# Nanobody variants against a nuclear transport factor 2 family protein

The target was a nuclear transport factor 2 family protein from Alphaproteobacteria.

Target sequence: MTGQELVDRYFGGMRNRDVETLLSLFVEDAVMILPDGRELAGRDAIRAMYGQLFSMQAPSPTPRTVIASESGVATEIEARLDDGTSRRTANFFQTDEDGRIRRLSIYKRG

Starting nanobody, numbered sequentially along the chain: QVQLQESGGGLVQPGGSLRLSCAASGFTSNSYYLSWVRQAPGEGREWVSSIRASTGATYYADSVKGRFTIARDNVKNTLYLLMDSLKSDDTAVYYCARIEVEIWGPVVTYWGQGTQVTVSS

The two are predicted to dock like this:
């Protein structure tokens, strides 16, 4: 799976609120690091987070800048909220040899 | 300044009812949830119920569905939790909280000081 294919499937899954498609992109022992320092270790923790997120109608993210290599993908992201304001983040996807996510680090601007 | 102040806790018998209030002020937008979160002795915090500020939609944890009702009085800027059919395992400190949903998950942006609810026979 190429880096661009990963981005397309990840953000497509976010738009469609498709937890199982999102989880299929992660290796079993993947780690997700949130901007507030929380670490989600393993698919079960990641599944629970996306399930809760989608039940609360979170804003849908849009990737802007995408930089891919053989070992990962970095993206800049914008999401608009209900009140017209926006959030800006960066995602660093570290991938295995099959292009699946081993580690996802999320950083918040501001 | 956002301020959250709970009241209405107390001692009640099993099967009884109680109404919690949260005076909520200082909000400048409606892209948030007002919520009740509880913490029993020696346990982590457990989400109980939320109301979405922009739509008034209500949400409940499975453990309280059918027994608890969340409501908001927009004129008084007061959040309520009406608790019916109380059980001993509802004993906890109840916090009023403001939650914003980010693209990576829910984030509590403000906490109240808490009010104690004790259910004992």
């Amino acid at each position: 799976m190429t880096g661009q294919e990963l981005v397309d499937r990840y953000f497509g899954g976010m738009r469609n609120r498709d937890v199982e498609t999102l989880l299929s992109l992660f290796v079993e022992d993947a780690v997700m690091i949130l901007p507030d320092g929380r670490e989600l270790a393993g698919r079960d923790a990641i599944r629970a987070m996306y399930g809760q997120l989608f039940s609360m109608q979170a804003p849908s993210p849009t990737p802007r800048t995408v930089i891919a290599s053989e070992s990962g993908v970095a993206t800049e992201i914008e999401a608009r909220l209900d009140d017209g304001t926006s959030r800006r983040t960066a995602n660093f996807f570290q991938t295995d040899e099959d292009g699946r996510i081993r580690r996802l680090s999320i950083y918040k601007r501001g | 300044q956002v301020q959250l102040q709970e009241s209405g806790g107390g001692l009640v018998q099993p099967g009884g009812s109680l109404r919690l209030s949260c005076a909520a002020s200082g909000f400048t937008s409606n892209s948030y949830y007002l919520s009740w979160v509880r913490q029993a002795p020696g346990e982590g915090r457990e989400w109980v119920s939320s109301i979405r500020a922009s739509t008034g939609a209500t949400y409940y944890a499975d453990s309280v569905k059918g027994r608890f009702t969340i409501a908001r009085d927009n004129v008084k800027n007061t959040l309520y939790l009406l608790m019916d059919s109380l059980k001993s395992d509802d004993t906890a400190v109840y916090y009023c909280a403001r939650i914003e949903v980010e693209i990576w998950g829910p984030v509590v942006t403000y906490w109240g000081q808490g009010t104690q609810v004790t259910v004992s026979s």

All structures here were predicted, and every verdict on binding was computed from their interfaces rather than measured.

## Arg52 to Lys and Pro106 to Asp

This mutant changed the binder's Arg52 in CDR2 and Pro106 in CDR3. Neither had assignable contacts, because the starting design could not be placed reliably on the target. The mutant underperformed in silico, so the start remained the reference, meaning the best design so far. Its placement was also uncertain, leaving no contacts to explain the loss.

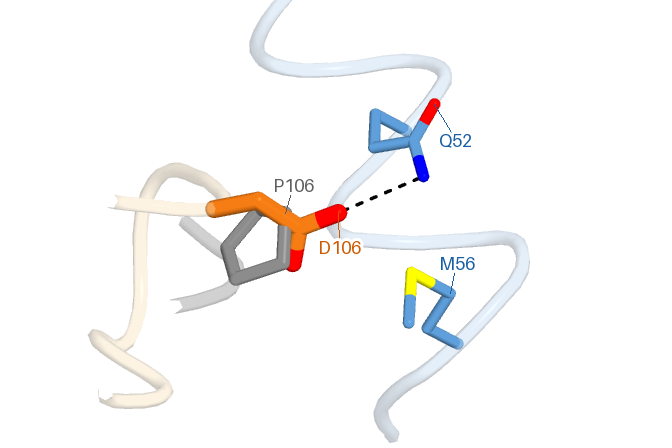
Pro106 to Asp near target Gln52 and Met56, with the old side chain gray, the new one orange and target residues blue. Each close-up shows one of several predicted models, with close polar atoms joined by dashes; the text goes by what most predictions agree on, which may be fewer bonds.

## Glu100 to Val and Trp104 to Val

Two CDR3 residues without known partners, one acidic and one aromatic, both became valine. The pair was predicted to diminish binding and was dropped. No dependable binding mode emerged, so the cause stayed unclear.

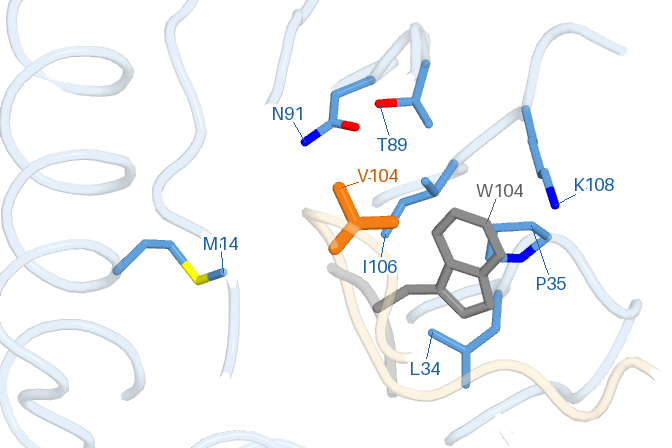
Trp104 to Val, with target residues including Met14, Leu34 and Ile106.

## Tyr33 to Ser and Val101 to Trp

Here the binder lost a ring at position 33 in CDR1 and gained one at 101 in CDR3, both sites with undefined contacts. The mutant underperformed the reference in silico. With the complex still unresolved, neither edit could be singled out.

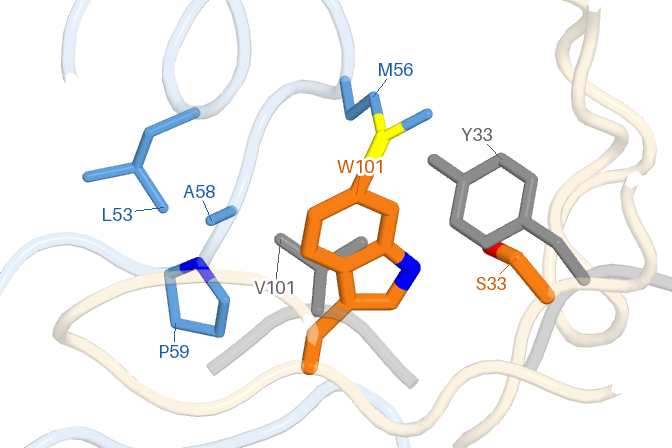
Val101 to Trp and Tyr33 to Ser, with target Leu53, Met56, Ala58 and Pro59.

## Tyr33 to Trp and Trp104 to Tyr

These edits swapped two aromatic side chains between CDR1 and CDR3, neither with an established partner. Predicted binding diminished, and the reference stayed. The modelled orientation was too doubtful to suggest why.

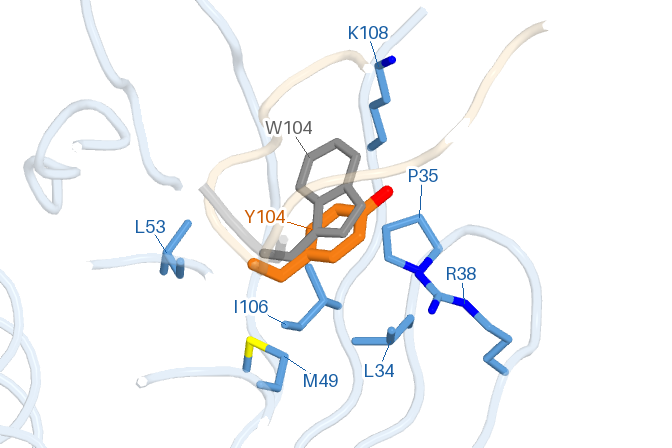
Trp104 to Tyr, with target residues including Leu34, Pro35, Met49 and Leu53.

## Ser31 to Arg and Gly105 to Arg

Arginine replaced the binder's Ser31 in CDR1 and Gly105 in CDR3, two small residues whose contacts were unknown. In silico, this mutant underperformed and was set aside. Two long, positive side chains may have been hard to accommodate, but there was no trustworthy geometry to support that guess.

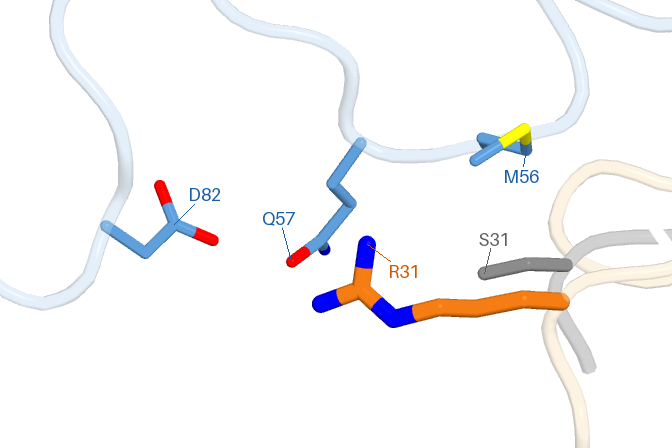
Ser31 to Arg near target Met56, Gln57 and Asp82, with the old binder laid onto the new pose.

## Ser31 to Asn and Trp104 to Gly

The binder's Ser31 gained an amide, while Trp104 lost its entire side chain. Neither had defined contacts in the reference. Predicted binding was about unchanged, and the edits were not kept.

This mutant did settle into an interpretable position. Asn31 brushed target Leu81 and Arg87, and Gly104 lay lightly against target Met32, Leu34, Met49, Leu53 and Ile106. Removing the indole may have let CDR3 approach this hydrophobic surface, though with no net gain.

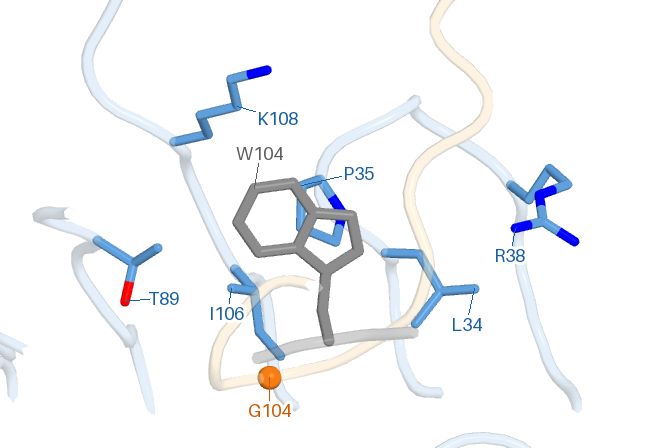
Trp104 to Gly, with target residues including Leu34, Pro35, Thr89 and Ile106.

## Tyr33 to Pro and Arg52 to Lys

Proline replaced Tyr33 in CDR1 and lysine replaced Arg52 in CDR2, again with no reliable prior contacts. The combination was predicted to diminish binding and was discarded. Proline could have distorted CDR1, although the uncertain complex offered no evidence either way.

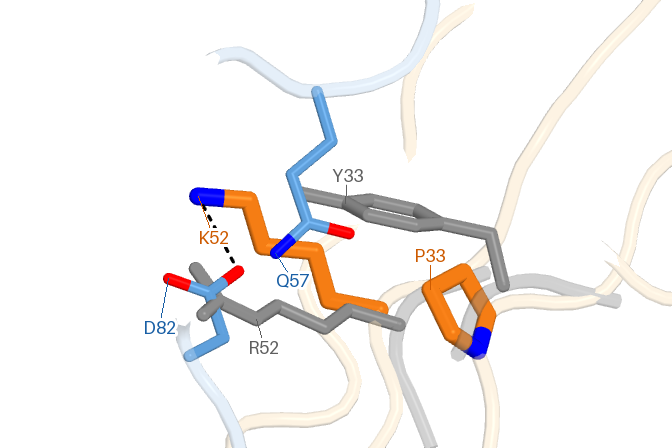
Arg52 to Lys and Tyr33 to Pro near target Gln57 and Asp82, with the old binder overlaid on the new pose.

## Asn30 to Gly and Trp104 to Gly

Glycine went in at Asn30 in CDR1 and Trp104 in CDR3, whose partners in the reference were unknown. The mutant outperformed the start in silico and became the reference.

Gly30 made no consistent target contact, while Gly104 grazed target Met14, Met32, Leu34, Met49, Leu53 and Ile106. Less bulk at 104 plausibly helped the loop fit. However, that edit had only tied when paired with Ser31 to Asn, so the accompanying CDR1 edit seemed to matter too, perhaps through backbone flexibility.

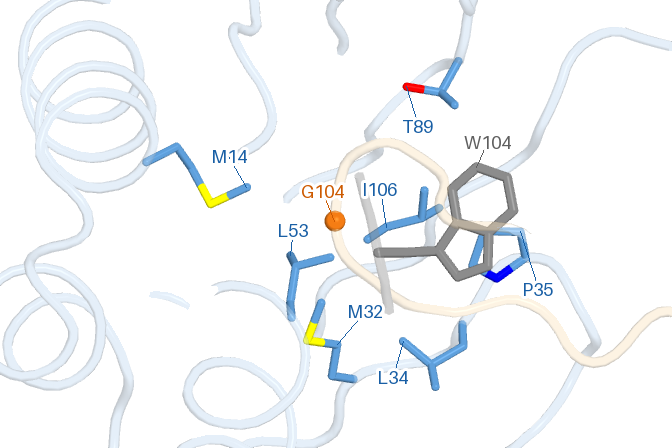
Trp104 to Gly, with target residues including Met14, Met32, Leu34 and Leu53.

## Ser31 to Asn and Ile103 to Gly

The binder's Ser31 had only skimmed target Arg87, whereas Ile103 in CDR3 had rested against target Pro61, Ile77, Glu78, Ala79, Arg87 and Thr89. Changing them to asparagine and glycine was predicted to boost binding, and both edits were carried forward.

Asn31 hydrogen-bonded to target Asp83, and Gly103 made only light contacts. Elsewhere, binder Tyr33 gained a hydrogen bond to target Gln57, Arg52 a salt bridge with target Asp82, and Val101 packing against target Leu53. Despite its many contacts, the isoleucine may have held the rest of the binder away from better ones.

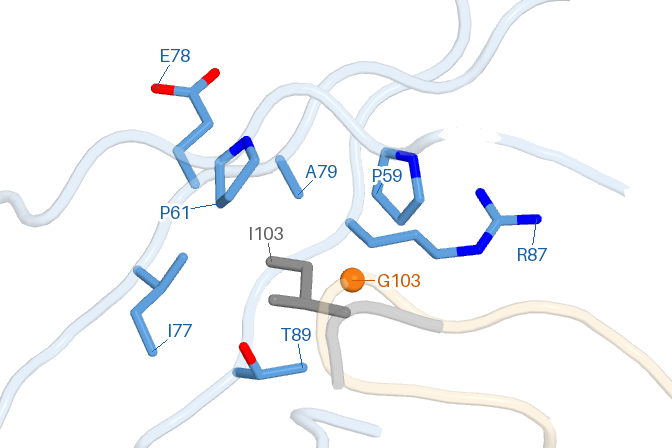
Ile103 to Gly, with target residues including Pro61, Ile77, Ala79 and Arg87.

## Tyr33 to Phe and Arg52 to Lys

These conservative edits altered binder Tyr33, which had lain against target Met56 and hydrogen-bonded to Gln57, and binder Arg52, the partner of target Asp82. The mutant roughly tied in silico, so the reference stood.

Phe33 kept the Met56 contact and Lys52 kept the salt bridge. Binder Asn31, Trp47 and Tyr59 gained packing with target Leu81, Ser55 and Gln57 respectively, while Val101 lost its contact with target Gln57. The ring and the positive charge apparently preserved most of what these positions offered.

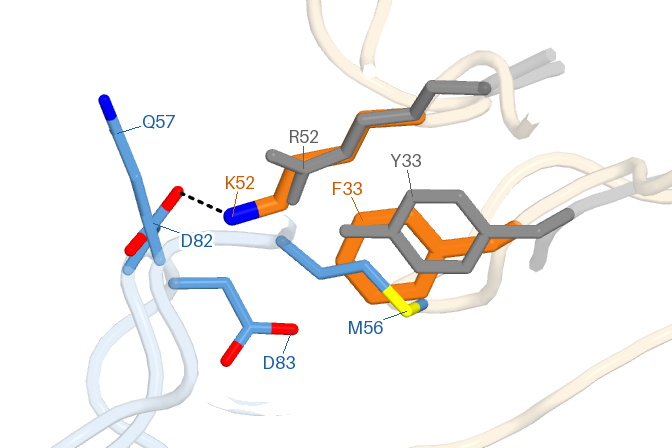
Tyr33 to Phe and Arg52 to Lys, with target Met56, Gln57, Asp82 and Asp83.

## Gly104 to Ile and Pro106 to Asn

In CDR3, Gly104 had just reached target Met32, Thr89 and Ile106. Binder Pro106 had packed against target Met49, Gln52 and Leu53, with a backbone hydrogen bond to target Arg38. Substituting isoleucine and asparagine was predicted to diminish binding sharply, and the mutant was dropped.

The binder could no longer be placed with confidence. A branched side chain at 104 may have crowded the loop, and losing proline may have cost both rigidity and nonpolar contact.

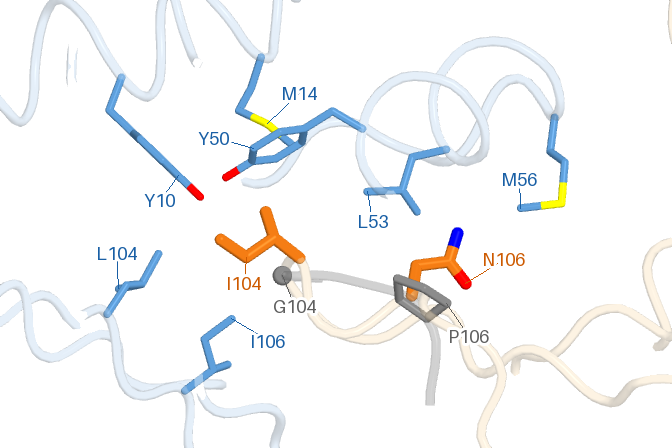
Gly104 to Ile and Pro106 to Asn, with target residues including Tyr10, Met14, Leu53 and Ile106.

## Arg52 to Tyr and Gly103 to His

Tyrosine replaced binder Arg52, which had paired with target Asp82. Histidine replaced Gly103, which had lightly touched target Met14, Pro59, Ala79, Arg87 and Thr89. This mutant underperformed by a wide margin in silico and was not kept. It had no reliable placement, so lost charge pairing and renewed bulk at 103 were only plausible causes.

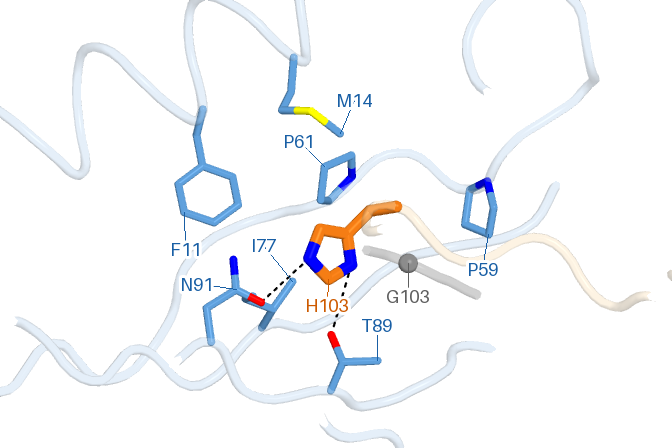
Gly103 to His, with target residues including Phe11, Met14, Pro61 and Ile77.

## Tyr59 to Phe and Gly105 to Val

Tyr59 in CDR2, which had leaned on target Ser55 and Met56, lost its hydroxyl. Gly105 in CDR3, in faint contact with target Met49 and Leu53, became valine. Together the edits were predicted to boost binding greatly, making this the new reference.

The binder shifted on the target. Val105 nestled against target Leu34, Pro35, Met49 and Ile106, and Phe59 extended its packing to target Gln57. Binder Tyr33 moved its hydrogen bond from target Gln57 to the Met56 backbone, while Asn31 and framework Trp47 picked up target Leu81 and Ser55 respectively. Binder Val101 lost its contact with target Gln57, and Pro106 its bond to target Arg38. Valine probably covered a hydrophobic patch that glycine had left bare, although its contribution was not isolated.

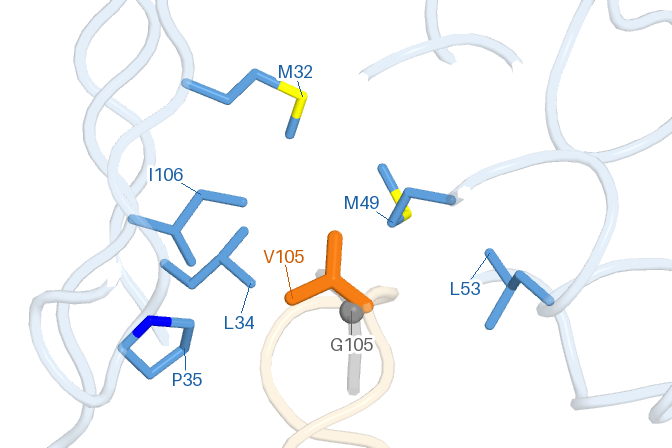
Gly105 to Val, with target residues including Leu34, Pro35, Met49 and Ile106.

## Ser50 to Tyr and Gly104 to Met

Both edits enlarged residues with marginal contacts: Ser50 in CDR2 beside target Met56, and Gly104 in CDR3 beside target Met14, Leu53 and Pro61. The mutant heavily underperformed in silico, and the reference held.

Tyr50 hydrogen-bonded to target Ser55 and pressed against Met56, while Met104 reached target Phe11, Met14, Pro61 and Ile77. Among other rearrangements, binder Trp47 lost its packing with target Ser55 and Met56. The larger side chains may have made their contacts at the expense of the overall fit.

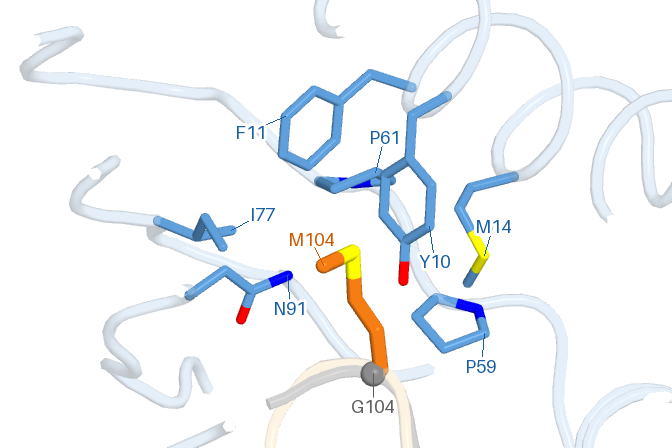
Gly104 to Met, with target residues including Phe11, Met14, Pro61 and Ile77.

## Glu102 to Asp and Gly104 to Asn

Glu102 in CDR3 had formed salt bridges with target Arg87 and Lys108 and packed against Pro35. It was shortened to aspartate, and the lightly contacting Gly104 became asparagine. Predicted binding diminished steeply, so neither edit was retained.

Asp102 made only glancing contacts, without either salt bridge. Asn104 hydrogen-bonded to target Thr89, but binder Ser54 lost its hydrogen bond and packing with target Asp82. Aspartate may have lacked the reach or geometry to engage its neighbours, and an amide at 104 may have suited its largely nonpolar surroundings poorly.

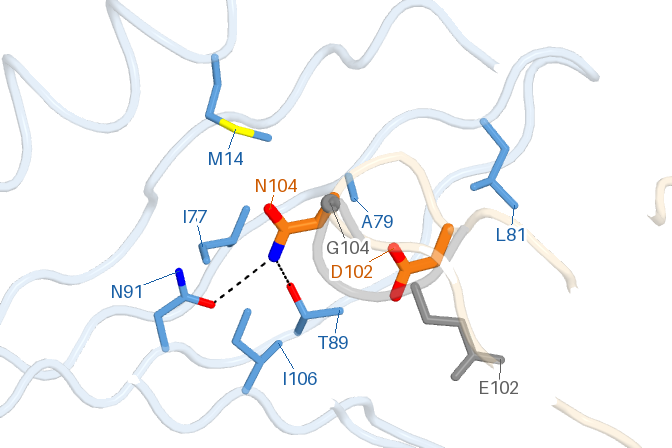
Glu102 to Asp and Gly104 to Asn, with target residues including Met14, Ala79, Leu81 and Thr89.

## Asn31 to Ser and Glu102 to Thr

Binder Asn31, which had rested on target Leu81, returned to serine. Threonine replaced Glu102, the partner of target Pro35, Arg87 and Lys108. This mutant outperformed the reference in silico and took its place.

Ser31 packed against target Leu81 and Asp82 and hydrogen-bonded to the Asp82 backbone. Thr102 gave up the salt bridges but packed against target Pro35 and Lys108 and hydrogen-bonded to Arg87. A negative charge at 102 thus appeared dispensable, perhaps because a neutral polar group costs less to bury. Either edit could have supplied the gain.

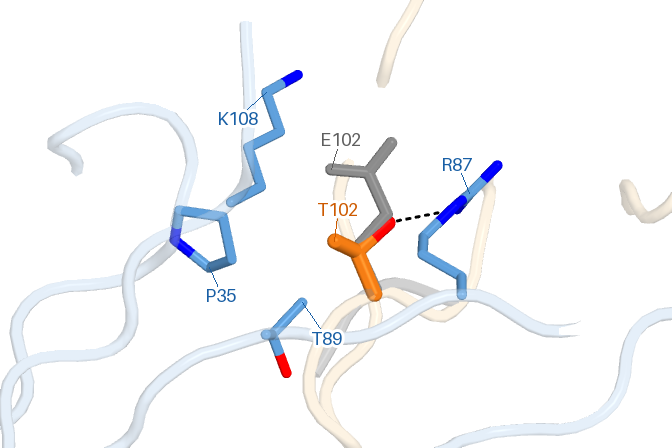
Glu102 to Thr, with target Pro35, Arg87, Thr89 and Lys108.

## Phe59 to Ser and Gly104 to Tyr

The binder's Phe59 had covered target Ser55, Met56 and Gln57, while Gly104 had brushed target Met14, Leu53, Pro61 and Ile77. Replacing them with serine and tyrosine was predicted to diminish binding severely, and the reference was kept.

Ser59 scarcely reached target Ser55 and Met56. Tyr104 hydrogen-bonded to target Tyr10 and Asn91 and packed widely, including against Met14, Pro61 and Ile77. Those additions apparently could not offset the missing ring at 59, or themselves strained the loop.

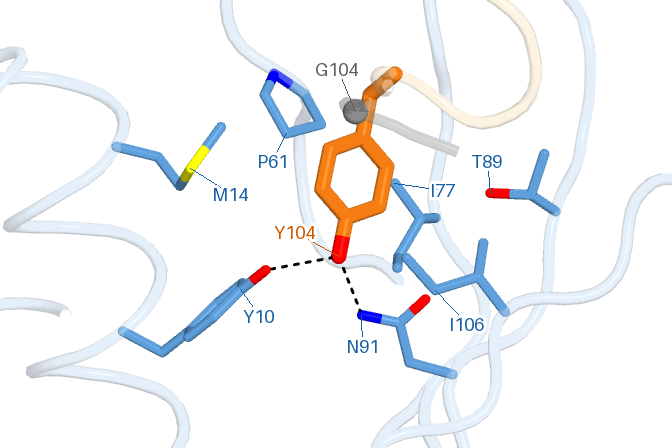
Gly104 to Tyr, with target residues including Tyr10, Met14, Ile77 and Asn91.

## Arg52 to Tyr and Pro106 to Ala

This mutant altered binder Arg52, salt-bridged to target Asp82, and Pro106, seated on the target's helical Met49, Gln52 and Leu53. It underperformed in silico and was not carried forward.

Tyr52 offered Asp82 a hydrogen bond instead, and Ala106 retained only Met49. Binder Gly103 gained a backbone hydrogen bond to target Asn91, but Ser31 and Ser54 lost packing with target Asp82, as did Val105 with target Pro35. Lost charge pairing and thinner packing could both have contributed.

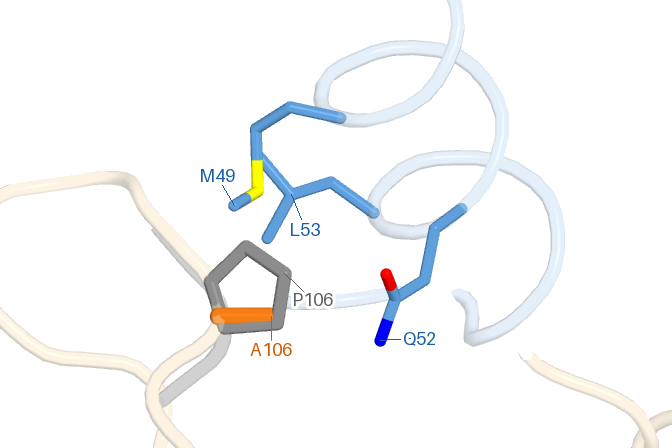
Pro106 to Ala, with target Met49, Gln52 and Leu53.

## Ser31 to Asn and Arg52 to Phe

Both of these binder residues had engaged target Asp82: Arg52 through its salt bridge, and Ser31 through packing and a hydrogen bond to the backbone. Ser31 had also touched target Leu81. The edits were predicted to diminish binding, leaving the reference in place.

Asn31 kept only Leu81, and Phe52 lay against Asp82 with no way to balance its charge. Binder Ser54 lost packing there too, and framework Arg45 came close to the similarly charged target Arg38. A weaker polar network around Asp82 was a likely cause.

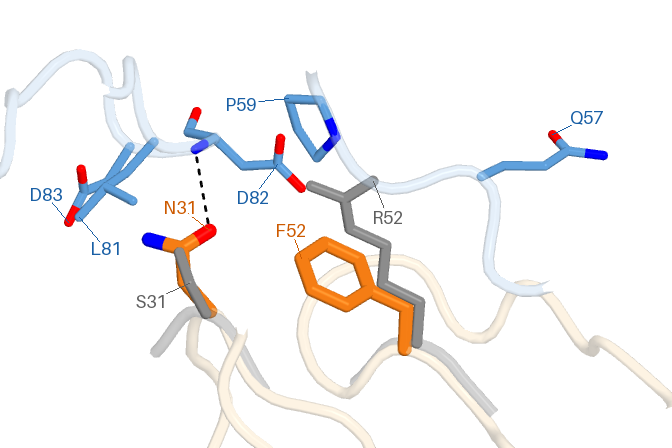
Ser31 to Asn and Arg52 to Phe, with target residues including Leu81, Asp82 and Asp83.

## The best design and what the target favored

The best design overall came from Asn31 to Ser and Glu102 to Thr. It far outperformed the start in silico and had a confidently predicted interface. With Ser31 restored, its net edits were Asn30 to Gly, Tyr59 to Phe, Glu102 to Thr, Ile103 to Gly, Trp104 to Gly and Gly105 to Val.

Final sequence: QVQLQESGGGLVQPGGSLRLSCAASGFTSGSYYLSWVRQAPGEGREWVSSIRASTGATFYADSVKGRFTIARDNVKNTLYLLMDSLKSDDTAVYYCARIEVTGGVPVVTYWGQGTQVTVSS

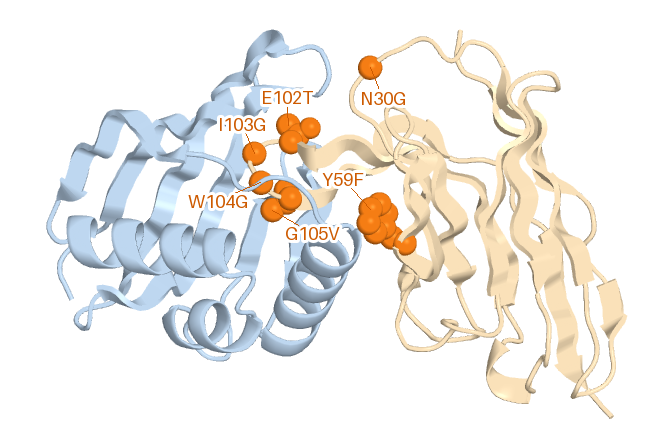
The whole final complex, with the target pale blue, the binder pale orange and side chains that differ from the start as orange spheres.

The predictions favored a CDR3 with glycines at 103 and 104 and compact hydrophobic residues nearby. Binder Val105 covered target Leu34, Pro35, Met49 and Ile106, Val101 and Pro106 flanked target Leu53, and Val107 met target Pro35 and Asp36. Binder Glu100 and Thr102 gave target Arg87 a salt bridge and a hydrogen bond.

Outside CDR3, they favored aromatic rings at binder positions 33, 47 and 59 around target Met56. Target Asp82 was best served by a positive residue at binder position 52, supported by small hydrogen-bonding residues at 31 and 54.

Because edits came in pairs, these preferences remained inferences. With that caveat, the predictions argued against side chains at binder positions 103 and 104, an uncharged ring at 52, and losing Pro106 or the ring at 59, even when the mutant gained new contacts.